A patch that combines acidic side chains, greasy ridges and exposed backbone asks a lot of a binder, which has to cover the hydrophobic parts without stranding the polar groups beside them. This patch belongs to a Fas-associated death domain protein-like protein from Hydra vulgaris, and the binder is an 80-residue helical miniprotein. All structures are models, and every change in binding is computed rather than measured.

Target: MNYSIPKEDNIFQNGEFIQKVCEKIGKNWKELGRYLGVDEDDLDTIEEDEKGVVKRANAVIKKWKQKNENPTIEQLCEALRKIPRNDIIQYVEKLADCHLISIGI

Starting binder: MIEKIKRLIKRTILVIKRNIRMTKKWIKNRIKKYKKKGKKGGKYLKALLKEIIQDLKNLPRKTIRTFKIAKNQLKKILSQ

Backbone model:
């Protein structure tokens, strides 16, 4: 139970993790947004407001976290499977497992 | 030192349990999709079995990865 992760220690609060994932998502940022349930209006706004696919992917993830009470690695990986980007799934799972095992040690 | 090792063990077990739970969930979801397509799909059965086999192959790989991560963290604890 001491290994229980409070919300603020959540991997989605780790900026390095988010940046690395966004870099791999790249051109697929809009498909990711659709499979995460981000509205088309929000996706169009992100495309207009953000320059570059990495910043757009970051904005997609921020919007998804904002609208989601409990964002999980499982949800992210399911969206990545639908694109599909199985290479990113393996990367994301590795980072999330490492984070959970390493935090507080 | 002992408290760090206890935490490492507990978190390693947590990751292993999570990966097993997720594998079971993905297999259950694949079976649900297959049942929706009806019983006439021999083609769909072969594809379902292929997907389930891949899920089962992925689980040992994830477990080995988890132990490698735990080993590296243990080395860090022991070098302090």
């Amino acid at each position: 139970m001491n290994y229980s992760i409070p919300k603020e220690d959540n991997i989605f609060q780790n900026g390095e993790f988010i940046q690395k994932v966004c870099e791999k998502i790249g051109k697929n940022w809009k498909e990711l947004g659709r499979y995460l349930g981000v509205d088309e209006d929000d996706l169009d706004t992100i495309e207009e407001d953000e320059k570059g696919v990495v910043k757009r992917a970051n904005a997609v993830i921020k919007k998804w976290k904002q609208k989601n009470e409990n964002p999980t690695i499982e949800q992210l990986c399911e969206a990545l499977r639908k694109i599909p980007r199985n290479d990113i799934i393996q990367y994301v799972e590795k980072l999330a497992d490492c984070h959970l095992i390493s935090i507080g040690i | 030192m002992i408290e760090k090792i206890k935490r490492l063990i507990k978190r390693t077990i947590l990751v292993i349990k999570r990966n097993i739970r997720m594998t079971k969930k993905w297999i259950k979801n694949r079976i649900k999709k297959y049942k929706k397509k009806g019983k006439k799909g021999g083609k769909y059965l072969k594809a379902l079995l292929k997907e389930i086999i891949q899920d089962l192959k992925n689980l040992p790989r994830k477990t080995i990865r988890t132990f490698k991560i735990a080993k590296n963290q243990l080395k860090k604890i022991l070098s302090q």

The binder begins with its first and third helices against the target. Its Arg18 and Arg65 pair with target Asp97, and its Lys62 with Glu93. Binder Val15 and Ile69 lie against the helix carrying Ile101, while binder Arg7 and Arg11 reach the backbone of the target's tail. Each mutant is made from the running best, initially this sequence, and compared with it.

R18Q+K62Y is predicted to bind much more weakly. The swaps remove the charges that paired with target Asp97 and Glu93, and the mutant finds no reliable placement. Losing salt bridges on an acidic surface is a plausible cause, though the two swaps cannot be separated.

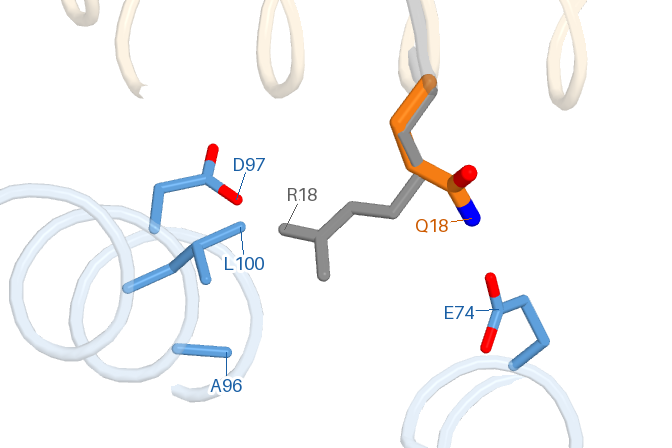
R18Q near target Glu74 and Asp97, overlaid on the earlier pose, with the old side chain gray, the new one orange and target residues blue. These views use one predicted model apiece and draw its polar contacts as dashes; the text follows the consensus of the predictions, so the two can differ.

R7N+L14V+R18V is computed to be unfavorable. Gone are the side chains that bonded to the target's Gly104 backbone, touched Tyr3 and paired with Asp97. All the replacements are shorter and may fall out of reach, but the pose is too uncertain to tell.

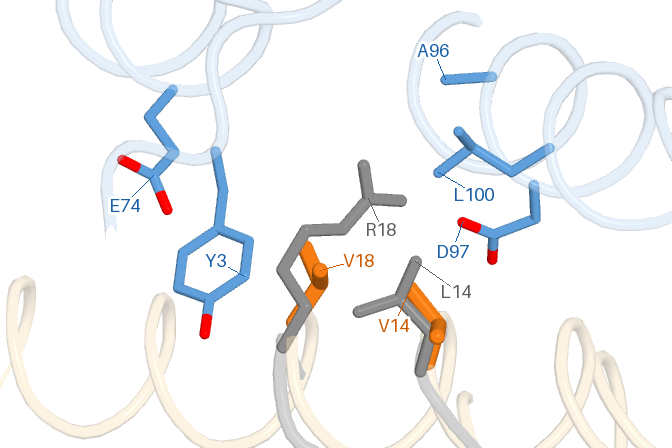
R18V and L14V near target Tyr3, Asp97 and Leu100.

R7W alone is expected to hurt. The indole rests on target Tyr3 and gives up the hydrogen bond to Gly104. Binder Arg11 also loses its contact with Ile101 and its bond to the Ile103 backbone, suggesting that the bulky ring disturbs its neighbor's hold on the tail.

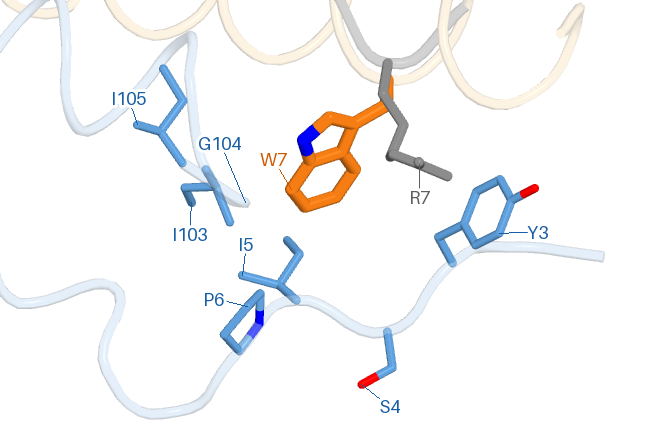
R7W with target Tyr3, Ile103 and Gly104.

With K10R+L14E+I77E, predicted binding is essentially unchanged. Binder positions 10 and 14 both leave target Tyr3, and Glu14 only grazes Leu100. The new Glu77 still lies against target Ile105, now joined by binder Lys4 and Arg11, while Arg7 loses its bond to Gly104. These edge contacts appear exchangeable, and the starting design remains the running best.

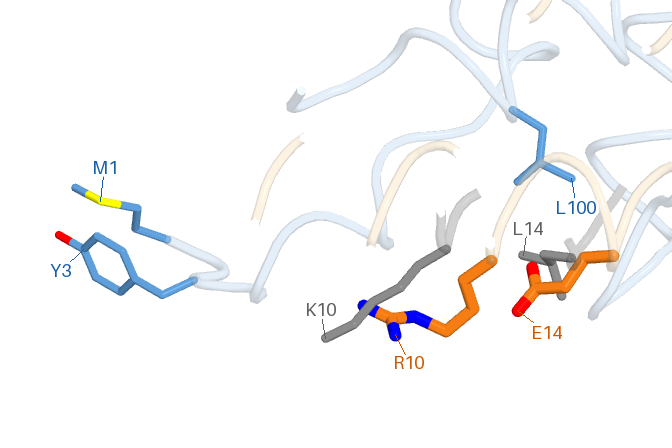
L14E and K10R near target Met1, Tyr3 and Leu100.

The predicted effect of K62R is negative. Arginine keeps the salt bridge to target Glu93 and adds close contact with it. Elsewhere, binder Trp26 gains target Cys77 and Leu14 loses Tyr3. These contacts do not explain the decline.

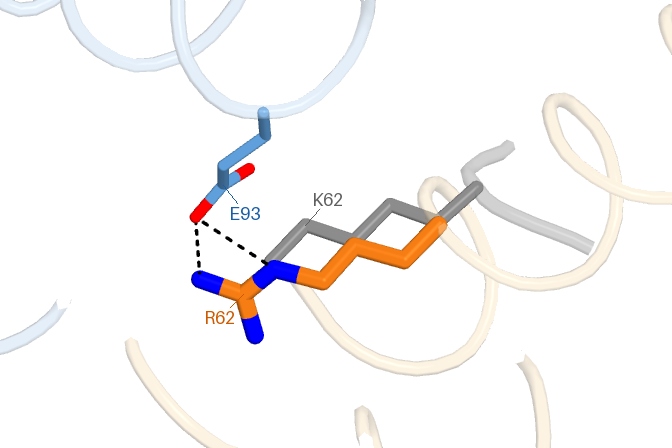
K62R beside target Glu93.

For R11K+R30T, predicted binding is sharply reduced, and no dependable complex forms. Binder Arg11 lay across target Leu100, Ile101 and Ile103 and bonded to the Ile103 backbone; Arg30 sat near the like charge of target Arg81. Easing that repulsion should do little harm, so suspicion falls on Lys11, which keeps the charge but lacks arginine's broad hydrogen-bonding head.

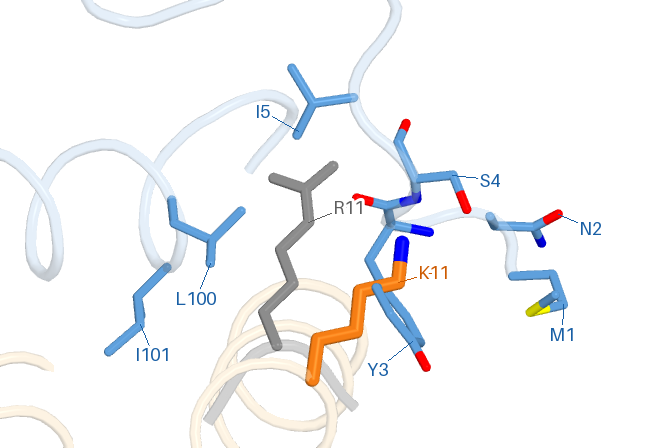
R11K overlaid on the earlier pose, near target Tyr3, Leu100 and Ile101.

L8E+R11Q is computed to be strongly unfavorable. A carboxylate replaces the leucine that met target Ile105, and glutamine replaces the arginine that held the Ile103 backbone. Either could loosen the tail, but the model offers no trustworthy pose to distinguish them.

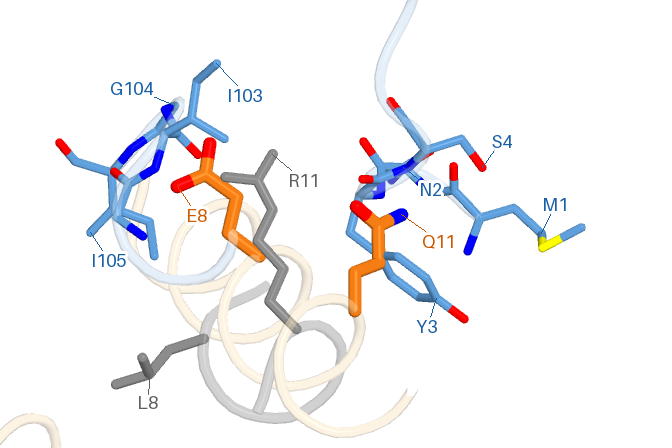
R11Q and L8E overlaid on the earlier pose, near target Ile103, Gly104 and Ile105.

K33E+L49P is predicted to bind more tightly and becomes the running best. Neither position holds a steady target contact before or after. Glutamate might ease repulsion in this very basic binder, and proline might stiffen its loop, but both are guesses. Binder Trp26 gains Cys77 and Leu14 loses Tyr3, just as with K62R, so those shifts are no explanation.

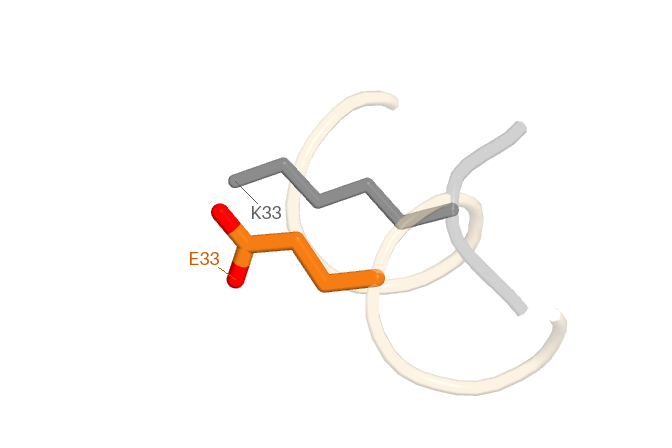
K33E, with no target residue close enough to be drawn.

R7K+R11F is expected to hurt. Binder Lys7 touches target Gly104, and Phe11 touches Leu100 and Gly104, but the backbone hydrogen bonds from both positions disappear. A new salt bridge from binder Arg65 to Glu93 does not make up the difference. Nonpolar contact seems a poor substitute for satisfying the tail's backbone.

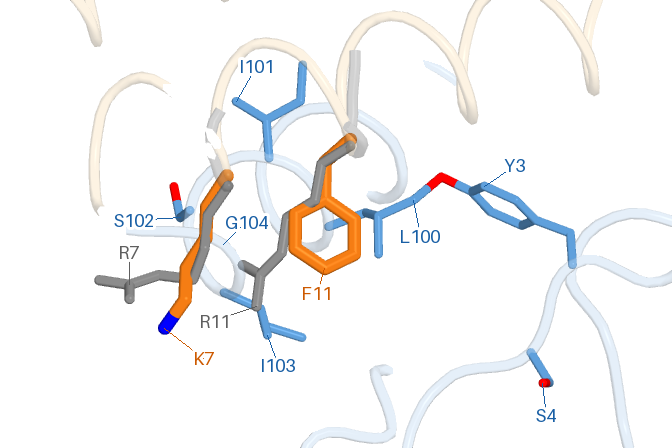
R11F and R7K with target Leu100, Ile103 and Gly104.

R7W, now on the K33E+L49P background, is computed to be unfavorable. This time the ring lies along target Ile101, Ser102 and Ile103, and binder Leu8 loses Ile105. Arg11 again gives up Ile101 and its bond to Ile103. Since Arg7's own bond was lost earlier at no apparent cost, disruption at position 11 is the likelier common cause.

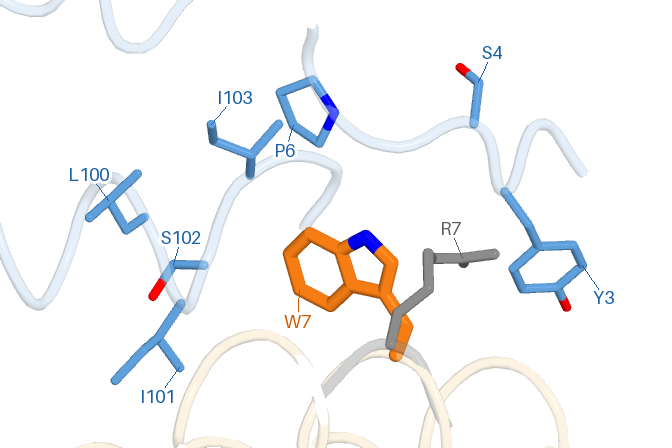
R7W with target Ile101, Ser102 and Ile103.

R11N+Q73P+I77A has a large negative predicted effect, leaving the binder without a settled position. Besides replacing Arg11, it removes binder Gln73's bond to target Ser102 and trims the side chain that met Ile105. Proline lacks a backbone NH and may break the third helix, so the result says little about Asn11 itself.

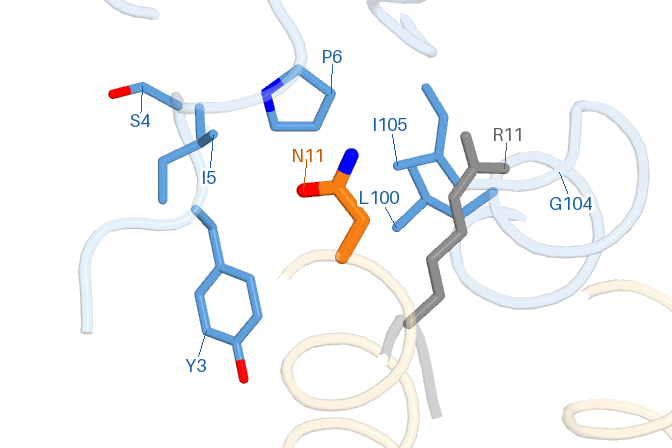
R11N near target Tyr3, Leu100 and Gly104.

L8W+R18Y+R65Y is predicted to bind far more weakly, again with no credible pose. Both binder arginines that paired with target Asp97 become tyrosines, and a large ring replaces the leucine beside Ile105. Leaving the aspartate without a countercharge is probably costly, although crowding could contribute.

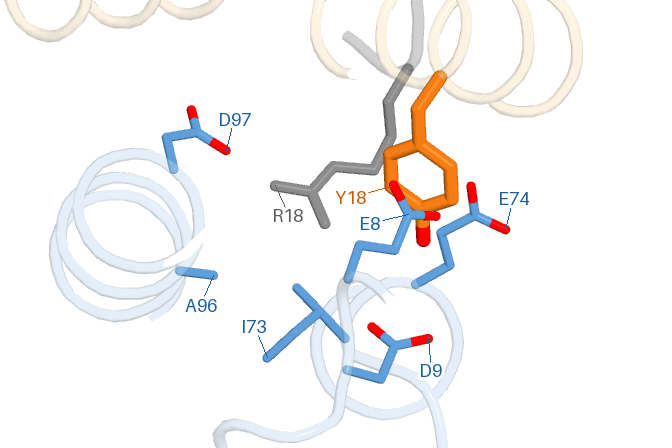
R18Y overlaid on the earlier pose, near target Glu74, Ala96 and Asp97.

I69H leaves predicted binding about the same and is not kept. Isoleucine touched target Asp97, Cys98 and Ile101. Histidine retains Cys98 and Ile101 and hydrogen-bonds to Ser102 and the Cys98 backbone, while binder Gln73 loses its own bond to Ser102. This looks like an even trade.

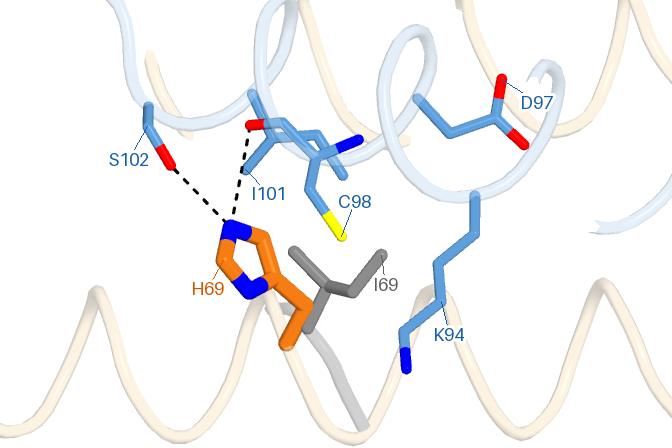
I69H with target Cys98, Ile101 and Ser102.

With R11N+K37A+I69H, predicted binding is improved, and all three swaps enter the running best. Binder Asn11 hydrogen-bonds to the backbone of target Leu100, Ile101 and Ile103 while staying in contact with Leu100 and Ile101. Its short amide appears well suited to capping the carbonyls exposed where the target helix ends. Binder Ala37 makes no steady contact, His69 rests on Cys98 and Ile101, and Gln73 leaves Ser102. I69H was neutral alone, which points toward Asn11, but Ala37 or the combination may matter.

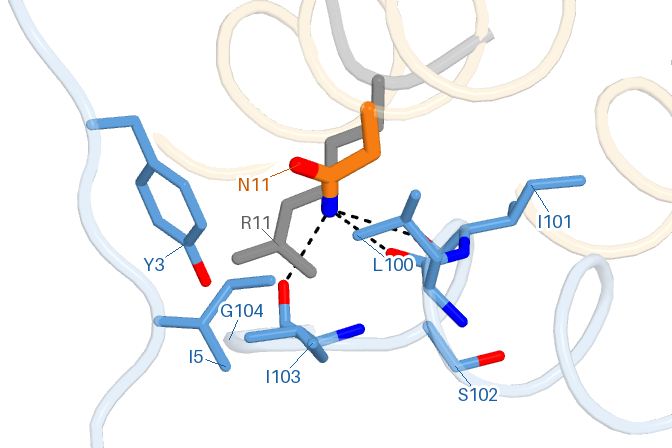
R11N with target Leu100, Ile101 and Ile103.

W26M is computed to be favorable and is carried forward. Methionine touches target Arg81 and Ile89, as tryptophan did, but the surroundings shift. Binder Met22 gains target Ile73 and Glu93, and Asn29 bonds to Glu78, while salt bridges from binder Lys25 to Glu78 and binder Asp55 to Arg81 are lost. The slimmer, flexible side chain may let the first helix settle closer.

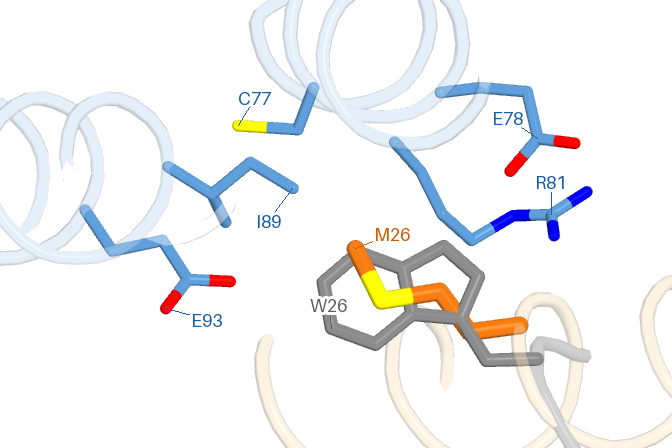
W26M with target Glu78, Arg81 and Ile89.

R7W+T66V is expected to hurt badly, and the binding mode becomes uncertain. Binder Arg7 had been touching and bonding to target Gly104, whereas Thr66 only brushed Asp97 and Ile101. Tryptophan's earlier showings make it the main suspect, though valine's share is unknown.

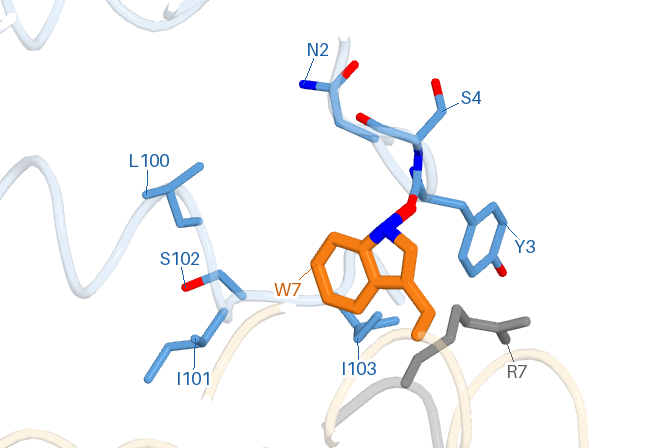
R7W near target Tyr3, Leu100 and Ile103.

The overall best carries R11N+W26M+K33E+K37A+L49P+I69H. It is predicted to bind much more tightly than the starting design, with a confidently modelled interface.

Final binder: MIEKIKRLIKNTILVIKRNIRMTKKMIKNRIKEYKKAGKKGGKYLKALPKEIIQDLKNLPRKTIRTFKHAKNQLKKILSQ

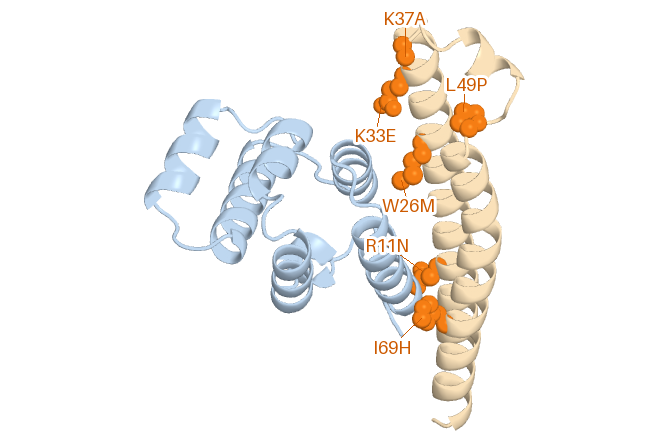
The final complex, with the target pale blue, the binder pale orange and side chains that differ from the start as orange spheres.

The predictions favor a binder that satisfies the exposed backbone from target Leu100 to Gly104. Asparagine at binder position 11 and arginine at 7 do this in the final model. Aromatics are best avoided at both, and mutants carrying lysine or glutamine at 11 also fared poorly, though always with another swap.

Along the acidic face, the models prefer positive charge: binder Arg18 and Arg65 for target Asp97, Arg21 for Glu74, and lysine rather than arginine at 62 for Glu93. Every mutant that replaced Arg18 was computed to be worse, although none changed it alone. Binder Glu33 ends up paired with target Arg81, despite lying near Glu78.

For the nonpolar surfaces, the predictions favor moderately sized side chains: binder Val15 against Leu100 and Ile101, Leu8 against Ile105, Met22 against Ile73 and Cys77, and methionine over tryptophan at 26, beside Arg81 and Ile89. Binder position 69 accepts isoleucine or histidine, and 10, 14 and 77 appear tolerant. The main things to avoid are bulk that displaces the backbone hydrogen bonds, loss of the charges around Asp97 and, probably, proline within a contacting helix.